The target was RNA polymerase subunit sigma-70 from the PVC group.

Target sequence: MEPDRTESLVRLLTQYQGELFRYVFTLLPNEADARDVLQETNVALYRKFGTYDPDRPFLTWAYTFAYLEVLKQRDRNRRGVAPFSRELVERLAREREEHEPILALRLQALDQCLETLPPDDRELIRRRYQEKTRTGELAQEVGDSRRTLFRNLDRIRRVLHDCITRRVAAGV

Starting minibinder: MDKKIRKEIKEAIKKAKKAIEDSDGELGLFVDIEFEPVQSEKDGDLEKLIDLAITALDAIYRALKR

Predicted starting complex, target first:
Amino acid sequence: MEPDRTESLVRLLTQYQGELFRYVFTLLPNEADARDVLQETNVALYRKFGTYDPDRPFLTWAYTFAYLEVLKQRDRNRRGVAPFSRELVERLAREREEHEPILALRLQALDQCLETLPPDDRELIRRRYQEKTRTGELAQEVGDSRRTLFRNLDRIRRVLHDCITRRVAAGV
Amino acid sequence: MDKKIRKEIKEAIKKAKKAIEDSDGELGLFVDIEFEPVQSEKDGDLEKLIDLAITALDAIYRALKR
Repeated sequence: MEPDRTESLVRLLTQYQGELFRYVFTLLPNEADARDVLQETNVALYRKFGTYDPDRPFLTWAYTFAYLEVLKQRDRNRRGVAPFSRELVERLAREREEHEPILALRLQALDQCLETLPPDDRELIRRRYQEKTRTGELAQEVGDSRRTLFRNLDRIRRVLHDCITRRVAAGV
Repeated sequence: MDKKIRKEIKEAIKKAKKAIEDSDGELGLFVDIEFEPVQSEKDGDLEKLIDLAITALDAIYRALKR
């Protein structure tokens, strides 16, 4: 038994717990179940750490265990919710391993892009999304048909999408 | 097969958007923004739909942590 291998595993698990949880939650979007699967995954990783090749990315190795634990949890049919088919779970697992989520960067860009909107457009977005004003009420308040309101919201969302994409690209 | 997966992904995104909008309007806006380009494409966008599902599920996770 090599104590420094145990310390190495503890560092890796601590470093990557968030990423492992996000991987599991993507495949099994139920917080309690995902937390249980993460615990089982940690146990499996501890038991099998001797098989970990240090030249291999830790998450690539660890995801194979997390995936299997997700399938075990999914096969229990005691829940009233069946979130994803096995085929979708398999597809999400492949894409999640290759997908690099830049969610935080794009969300920061969204905040910046919102500040660049004309005041009327920014207020419309605020009313629709933060106050959750129903579209019928909002259309009446701004003097628009419901159809015109939807077109304006679509336009604003496209403007924001382009702005986010450009800001993230510029922040390379 | 692809038709069934596309339908299931779209339902997952819809559920995610509802959950996010109920808890965090900014994340709901974000998911709508990311989904807009995919809505305009009919074929050959399965990878984009999967990427959007991953994005929406990550957003739910972040909303739960806030």

All structures and effects on binding described here were computed predictions, not measurements.

The first mutant was E21Q/L29W. Binder Glu21, in a loop, hydrogen-bonded through its backbone to target Lys132, while Leu29, on helix 2, sat among the target's Leu110, Leu114, Ile125, Tyr129 and Leu160. The pair was predicted to diminish binding, so the starting design remained the parent sequence. Gln21 only grazed Lys132, and Trp29 kept most of the leucine's neighbours but exchanged Leu160 for target Gln130. Nearby, binder Ile33 lost target Ile164. The indole may have been too bulky to settle where leucine did, although the replacement at 21 could have contributed.

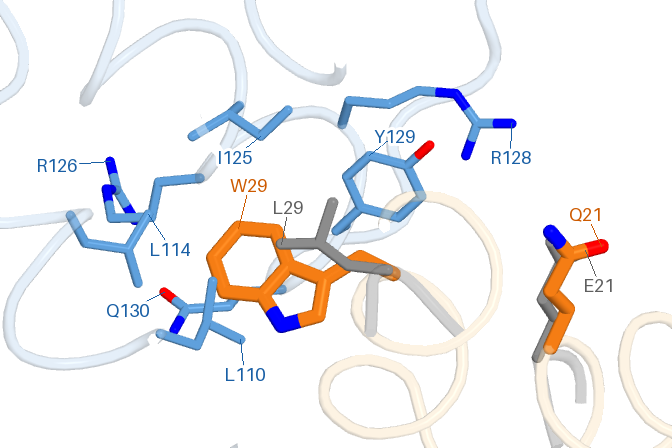
L29W in the E21Q/L29W mutant, with the old side chain gray, the new one orange, and target residues including Leu110, Ile125 and Tyr129 blue. Each close-up shows one of several predicted models, with close polar atoms joined by dashes; the text counts only contacts that most of the models share.

In E8D/E26I, the helix 1 residue Glu8 had been hydrogen-bonded to the side chain and backbone of target Ser85 and had rested against Leu88. Glu26, on helix 2, lay near the like charge of target Asp111. Predicted binding stayed about the same, and the mutant was not kept. Asp8 still bonded to Ser85 but gave up the backbone bond and the packing, while Ile26 touched target Gln130. Either both replacements mattered little, or relief of the repulsion offset the shorter reach of aspartate.

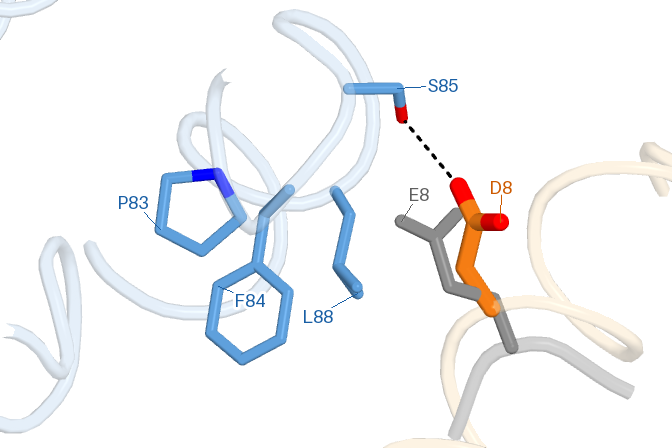
E8D beside target Pro83, Phe84, Ser85 and Leu88.

F30L/D58A altered helices 2 and 3. Binder Phe30 had lain across target Leu103, Arg106, Leu107 and Leu110, and Asp58 had formed a salt bridge with target Arg96. This mutant was predicted to diminish binding. The binder could no longer be placed reliably, which left no new contacts to interpret. Leucine offers less surface than a phenyl ring and alanine cannot pair with arginine, so either loss could have been responsible.

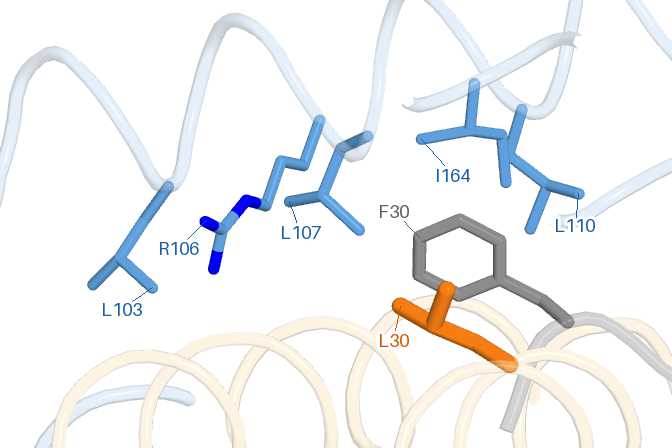
F30L with target Leu103, Arg106, Leu107, Leu110 and Ile164.

Binder Arg62, late in helix 3, leaned on target Leu103, and R62H shortened it to a ring. The replacement was predicted to leave binding essentially unchanged, and arginine was retained. Histidine touched the same leucine, suggesting that this contact did not depend on the length or full positive charge of arginine.

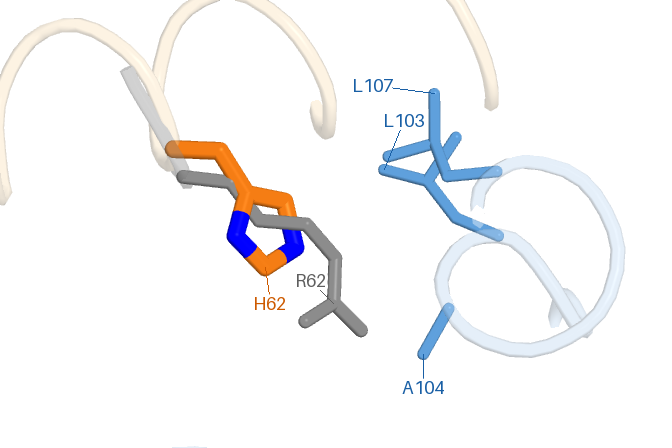
R62H near target Leu103, Ala104 and Leu107.

L27P/F30I replaced two helix 2 residues that shared target Leu107, with Phe30 also covering Leu103, Arg106 and Leu110. The prediction was for diminished binding, and it gave no trustworthy arrangement of the complex. Proline may have disturbed the helix, and the branched isoleucine may have been a poor substitute for the ring. Both mutants lacking Phe30 had thus fared badly, though neither isolated its contribution.

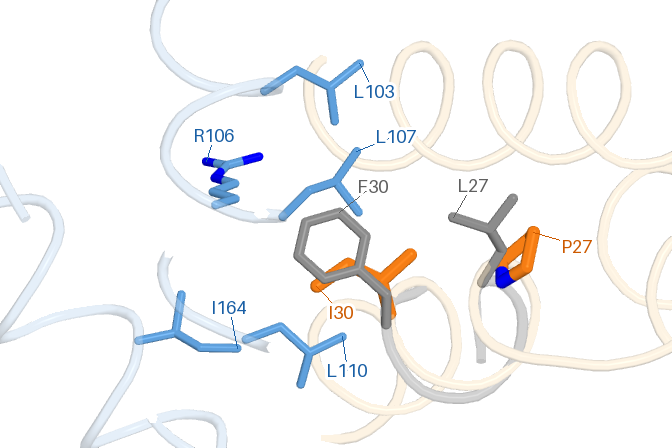
F30I in the L27P/F30I mutant, with target Leu103, Arg106, Leu107 and Leu110.

E8Q removed the charge from the binder glutamate that bonded to target Ser85 and touched Leu88. Modelled binding hardly moved, and the parent sequence stood. Gln8 preserved the hydrogen bonds to the serine's side chain and backbone, along with the leucine contact. The position therefore seemed to need a hydrogen-bonding group more than a negative charge.

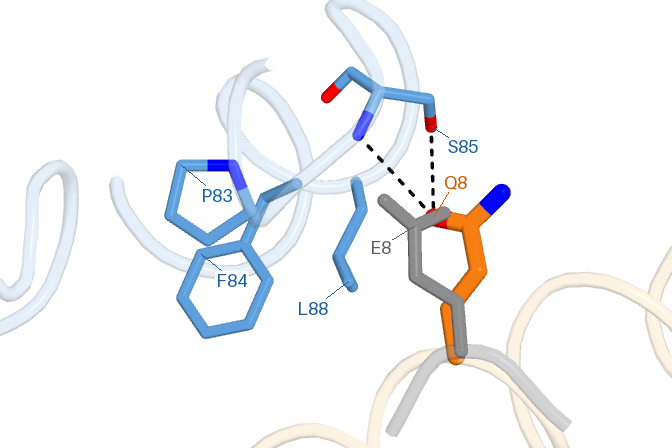
E8Q alongside target Phe84, Ser85 and Leu88.

With E8Y, an aromatic ring took the place of that same partner of target Ser85. It was predicted to diminish binding, and the binder's position became uncertain. Tyrosine can form hydrogen bonds, but its hydroxyl sits at the end of a large, rigid ring and probably could not meet the serine as glutamate or glutamine had.

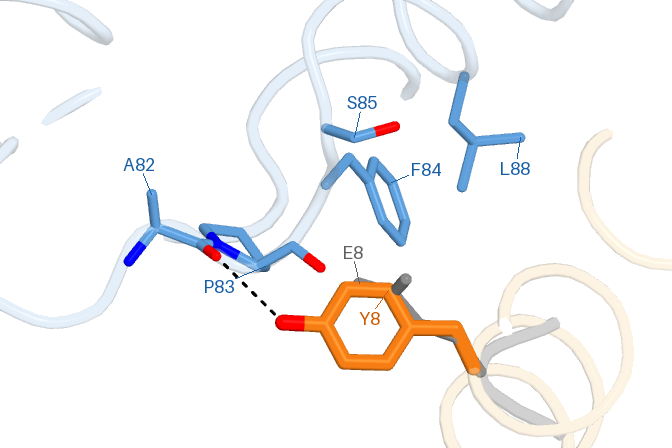
E8Y with target Ala82, Pro83, Phe84, Ser85 and Leu88.

E8M offered target Ser85 and Leu88 a flexible, nonpolar side chain of roughly the glutamate's length. Binding was again predicted to diminish, with no dependable model of the contacts. Methionine might have suited the leucine, but it is a poor hydrogen-bond partner. Its contrast with glutamine pointed to the polar tip as the useful part of binder residue 8.

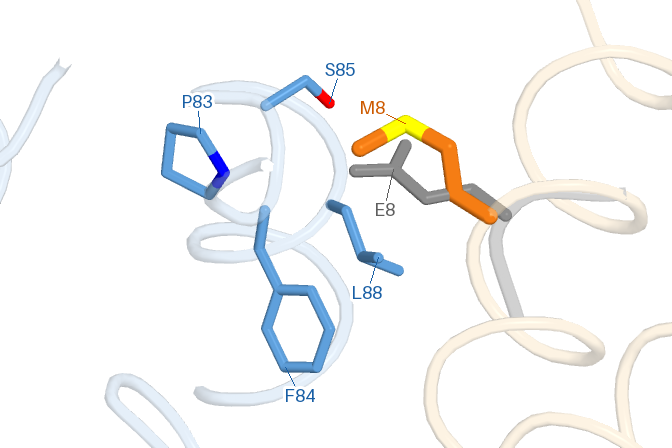
E8M next to target Pro83, Phe84, Ser85 and Leu88.

P37A/K65G combined a replacement in helix 2, where Pro37 rested on target His161, with one in the terminal loop, where Lys65 had no persistent partner on the target. Together they were predicted to boost binding greatly, and this mutant became the parent sequence. Ala37 still rested on His161 and Gly65 remained free of the target, so the contacts alone did not explain the gain. Alanine restores the backbone amide hydrogen that proline lacks and may have made helix 2 more regular, but a contribution from Gly65 could not be excluded.

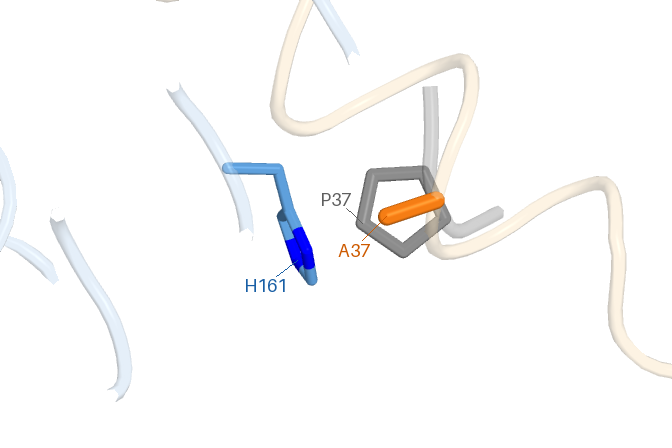
P37A facing target His161.

On this background, E47Y/Y61W changed both ends of helix 3. Binder Glu47 had been close to the like charge of target Glu95, and Tyr61 had lain against target Phe21 and Arg22. The combination was predicted to diminish binding and was dropped. Tyr47 made contact with Glu95, but Trp61 retained only Phe21, and binder Leu57 lost target Pro29. Any benefit from removing the repulsion may have been outweighed by a poorer fit of the larger ring at 61, although the two effects were not separated.

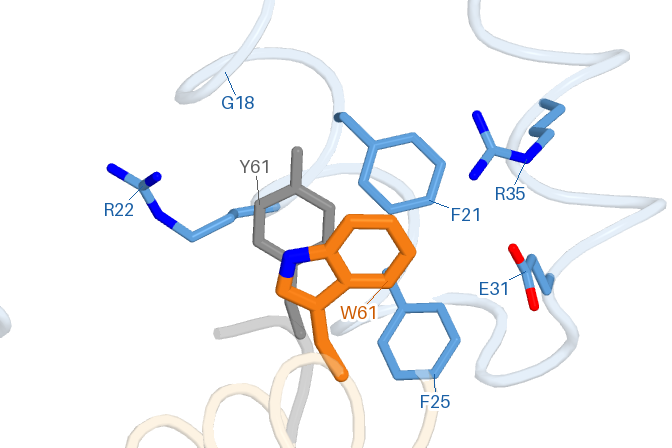
Y61W among target residues including Gly18, Phe21, Arg22 and Phe25.

Next came I9R/L52M. Ile9, on helix 1, made a hydrophobic contact with target Leu88, whereas Leu52, on helix 3, had no consistent target contact. This mutant was predicted to diminish binding sharply. Neither new side chain engaged the target steadily, and the binder shifted. Its Glu8 lost both Ser85 and Leu88, while its Glu21 gained a salt bridge to target Arg128. Putting a charge at a hydrophobic contact plausibly dislodged helix 1, though the part played by Met52 remained unknown.

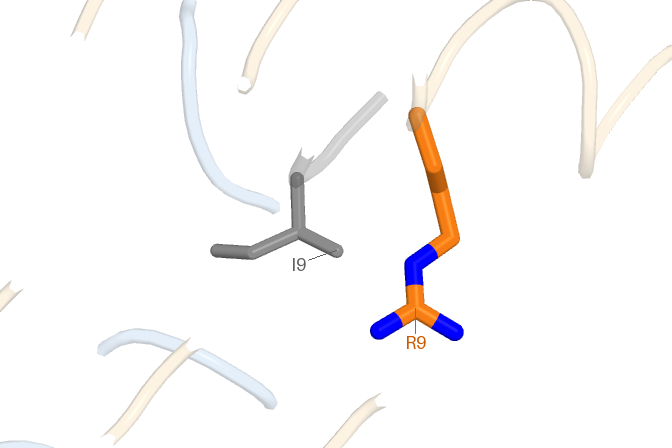
I9R, with the previous binder superimposed on the new pose and no target residue near enough to be drawn.

A37L enlarged the binder alanine that lay against target His161. On its own, it was predicted to diminish binding severely. Leu37 still touched the histidine, and helix 3 even gained contacts, with Asp51 bonding to target His99 and Asp58 meeting target Leu103. Those contacts did not account for the loss. Since leucine is comfortable in helices, size was the likelier problem, perhaps because helix 2 needed to approach the target closely here.

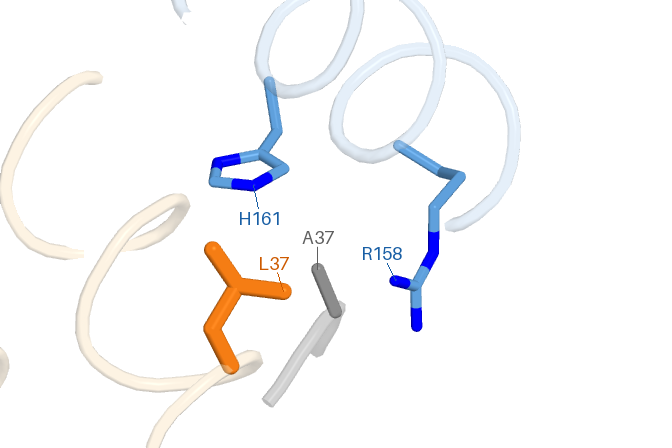
A37L with target Arg158 and His161.

E36R reversed a charge on helix 2. In the parent sequence, Glu36 lay against target Arg157 and formed a salt bridge with it, but was also near target Asp154. The reversal was predicted to diminish binding. Arg36 paired with Asp154 while sitting against the like charge of Arg157, which picked up a salt bridge from binder Asp32. One repulsion had been traded for another, and the original pairing was apparently the more useful.

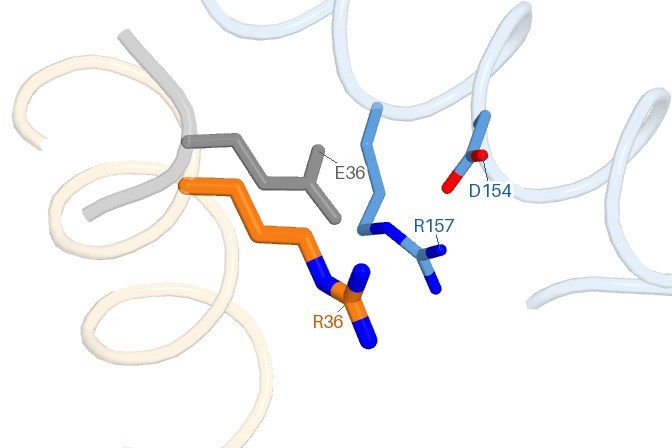
E36R near target Asp154 and Arg157.

E36Y instead put a neutral ring where the glutamate had faced target Asp154 and Arg157. This too was predicted to diminish binding, so Glu36 stayed. Tyr36 lay against Arg157 with neither the repulsion nor the salt bridge. Taken with the arginine mutant, this suggested that an acid here was worth the cost of its acidic neighbour.

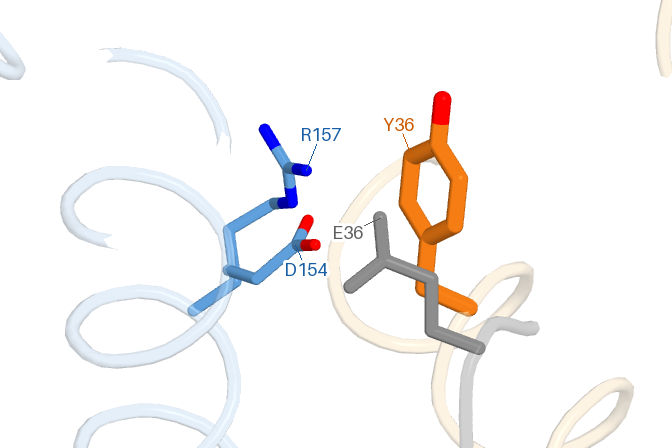
E36Y near target Asp154 and Arg157.

L52Q placed a polar amide on helix 3, where the leucine had made no lasting contact with the target. The replacement was predicted to boost binding and was carried into the parent sequence. Gln52 only brushed target His161. Elsewhere, binder Asp58 gained target Leu103 and lost its salt bridge to Arg96, and Glu8 lost its bond to the backbone of target Ser85. These changes offered no clear explanation, though a neutral polar group may have suited the edge of the interface better than leucine.

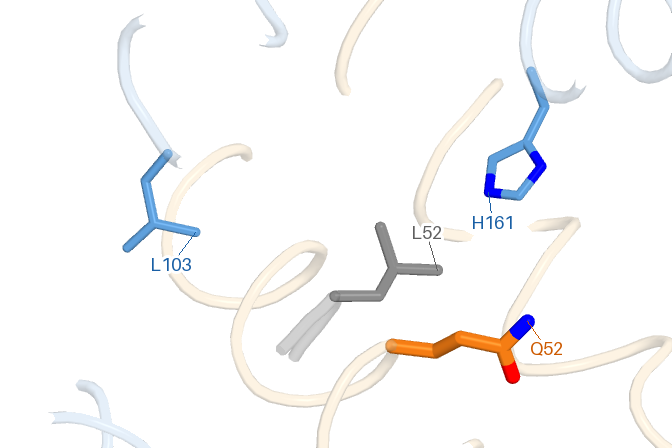
L52Q with target Leu103 and His161.

E8P/Q52E replaced binder Glu8, which still bonded to target Ser85 and touched Leu88, and added a charge to the residue that skimmed target His161. The predicted effect was greatly diminished binding. Pro8 made only glancing contact with target Phe84 and Leu88, and Glu52 had no stable partner. In the loop before helix 2, binder Asp24 lost target Lys132 and Gly25 lost its backbone hydrogen bond to target Tyr129, while on helix 3 Leu57 lost target Pro29. Proline removed the polar tip at position 8 and may have distorted helix 1, but the new charge at 52 could have shared the blame.

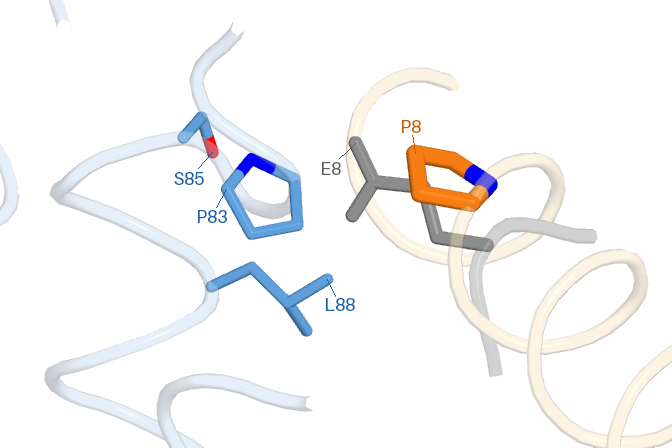
E8P beside target Pro83, Ser85 and Leu88.

The best design overall was P37A/L52Q/K65G, which had a confidently modelled interface and was predicted to bind far better than the starting design.

Final sequence: MDKKIRKEIKEAIKKAKKAIEDSDGELGLFVDIEFEAVQSEKDGDLEKLIDQAITALDAIYRALGR

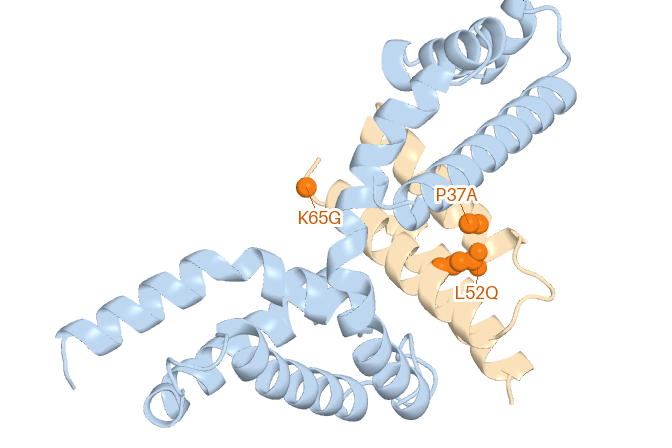
The whole final complex, with the target pale blue, the binder pale orange and the side chains that differ from the start shown as orange spheres.

Against this target, the predictions favored a hydrophobic face on binder helix 2. Leu29 sat in the pocket around target Leu110, Ile125 and Leu160, Phe30 covered target Arg106, Leu107 and Leu110, and Ile33 met target Leu160, His161 and Ile164. Polar contacts bordered this face, from binder Gly25 and Asp32 to target Tyr129 and from Glu34 to target Arg106. Helix 3 added Ile50, Ile54, Leu57, Ile60 and Tyr61, with the tyrosine against target Phe21, Arg22 and Phe25, while Ile9 on helix 1 met target Leu88. These positions were either never varied or changed only in pairs, so the case for each rested largely on its modelled contacts.

The clearest predicted preferences were for a flexible hydrogen-bonding residue such as glutamate or glutamine at binder position 8, glutamate at 36, a small helix-forming alanine at 37 (introduced together with Gly65) and glutamine at 52. The predictions disfavored tyrosine or methionine at 8, arginine or tyrosine at 36, and extra bulk at 37. With less certainty, they also argued against prolines in the helices, tryptophan at 29 or 61, an aliphatic residue at 30 and a charge at 9.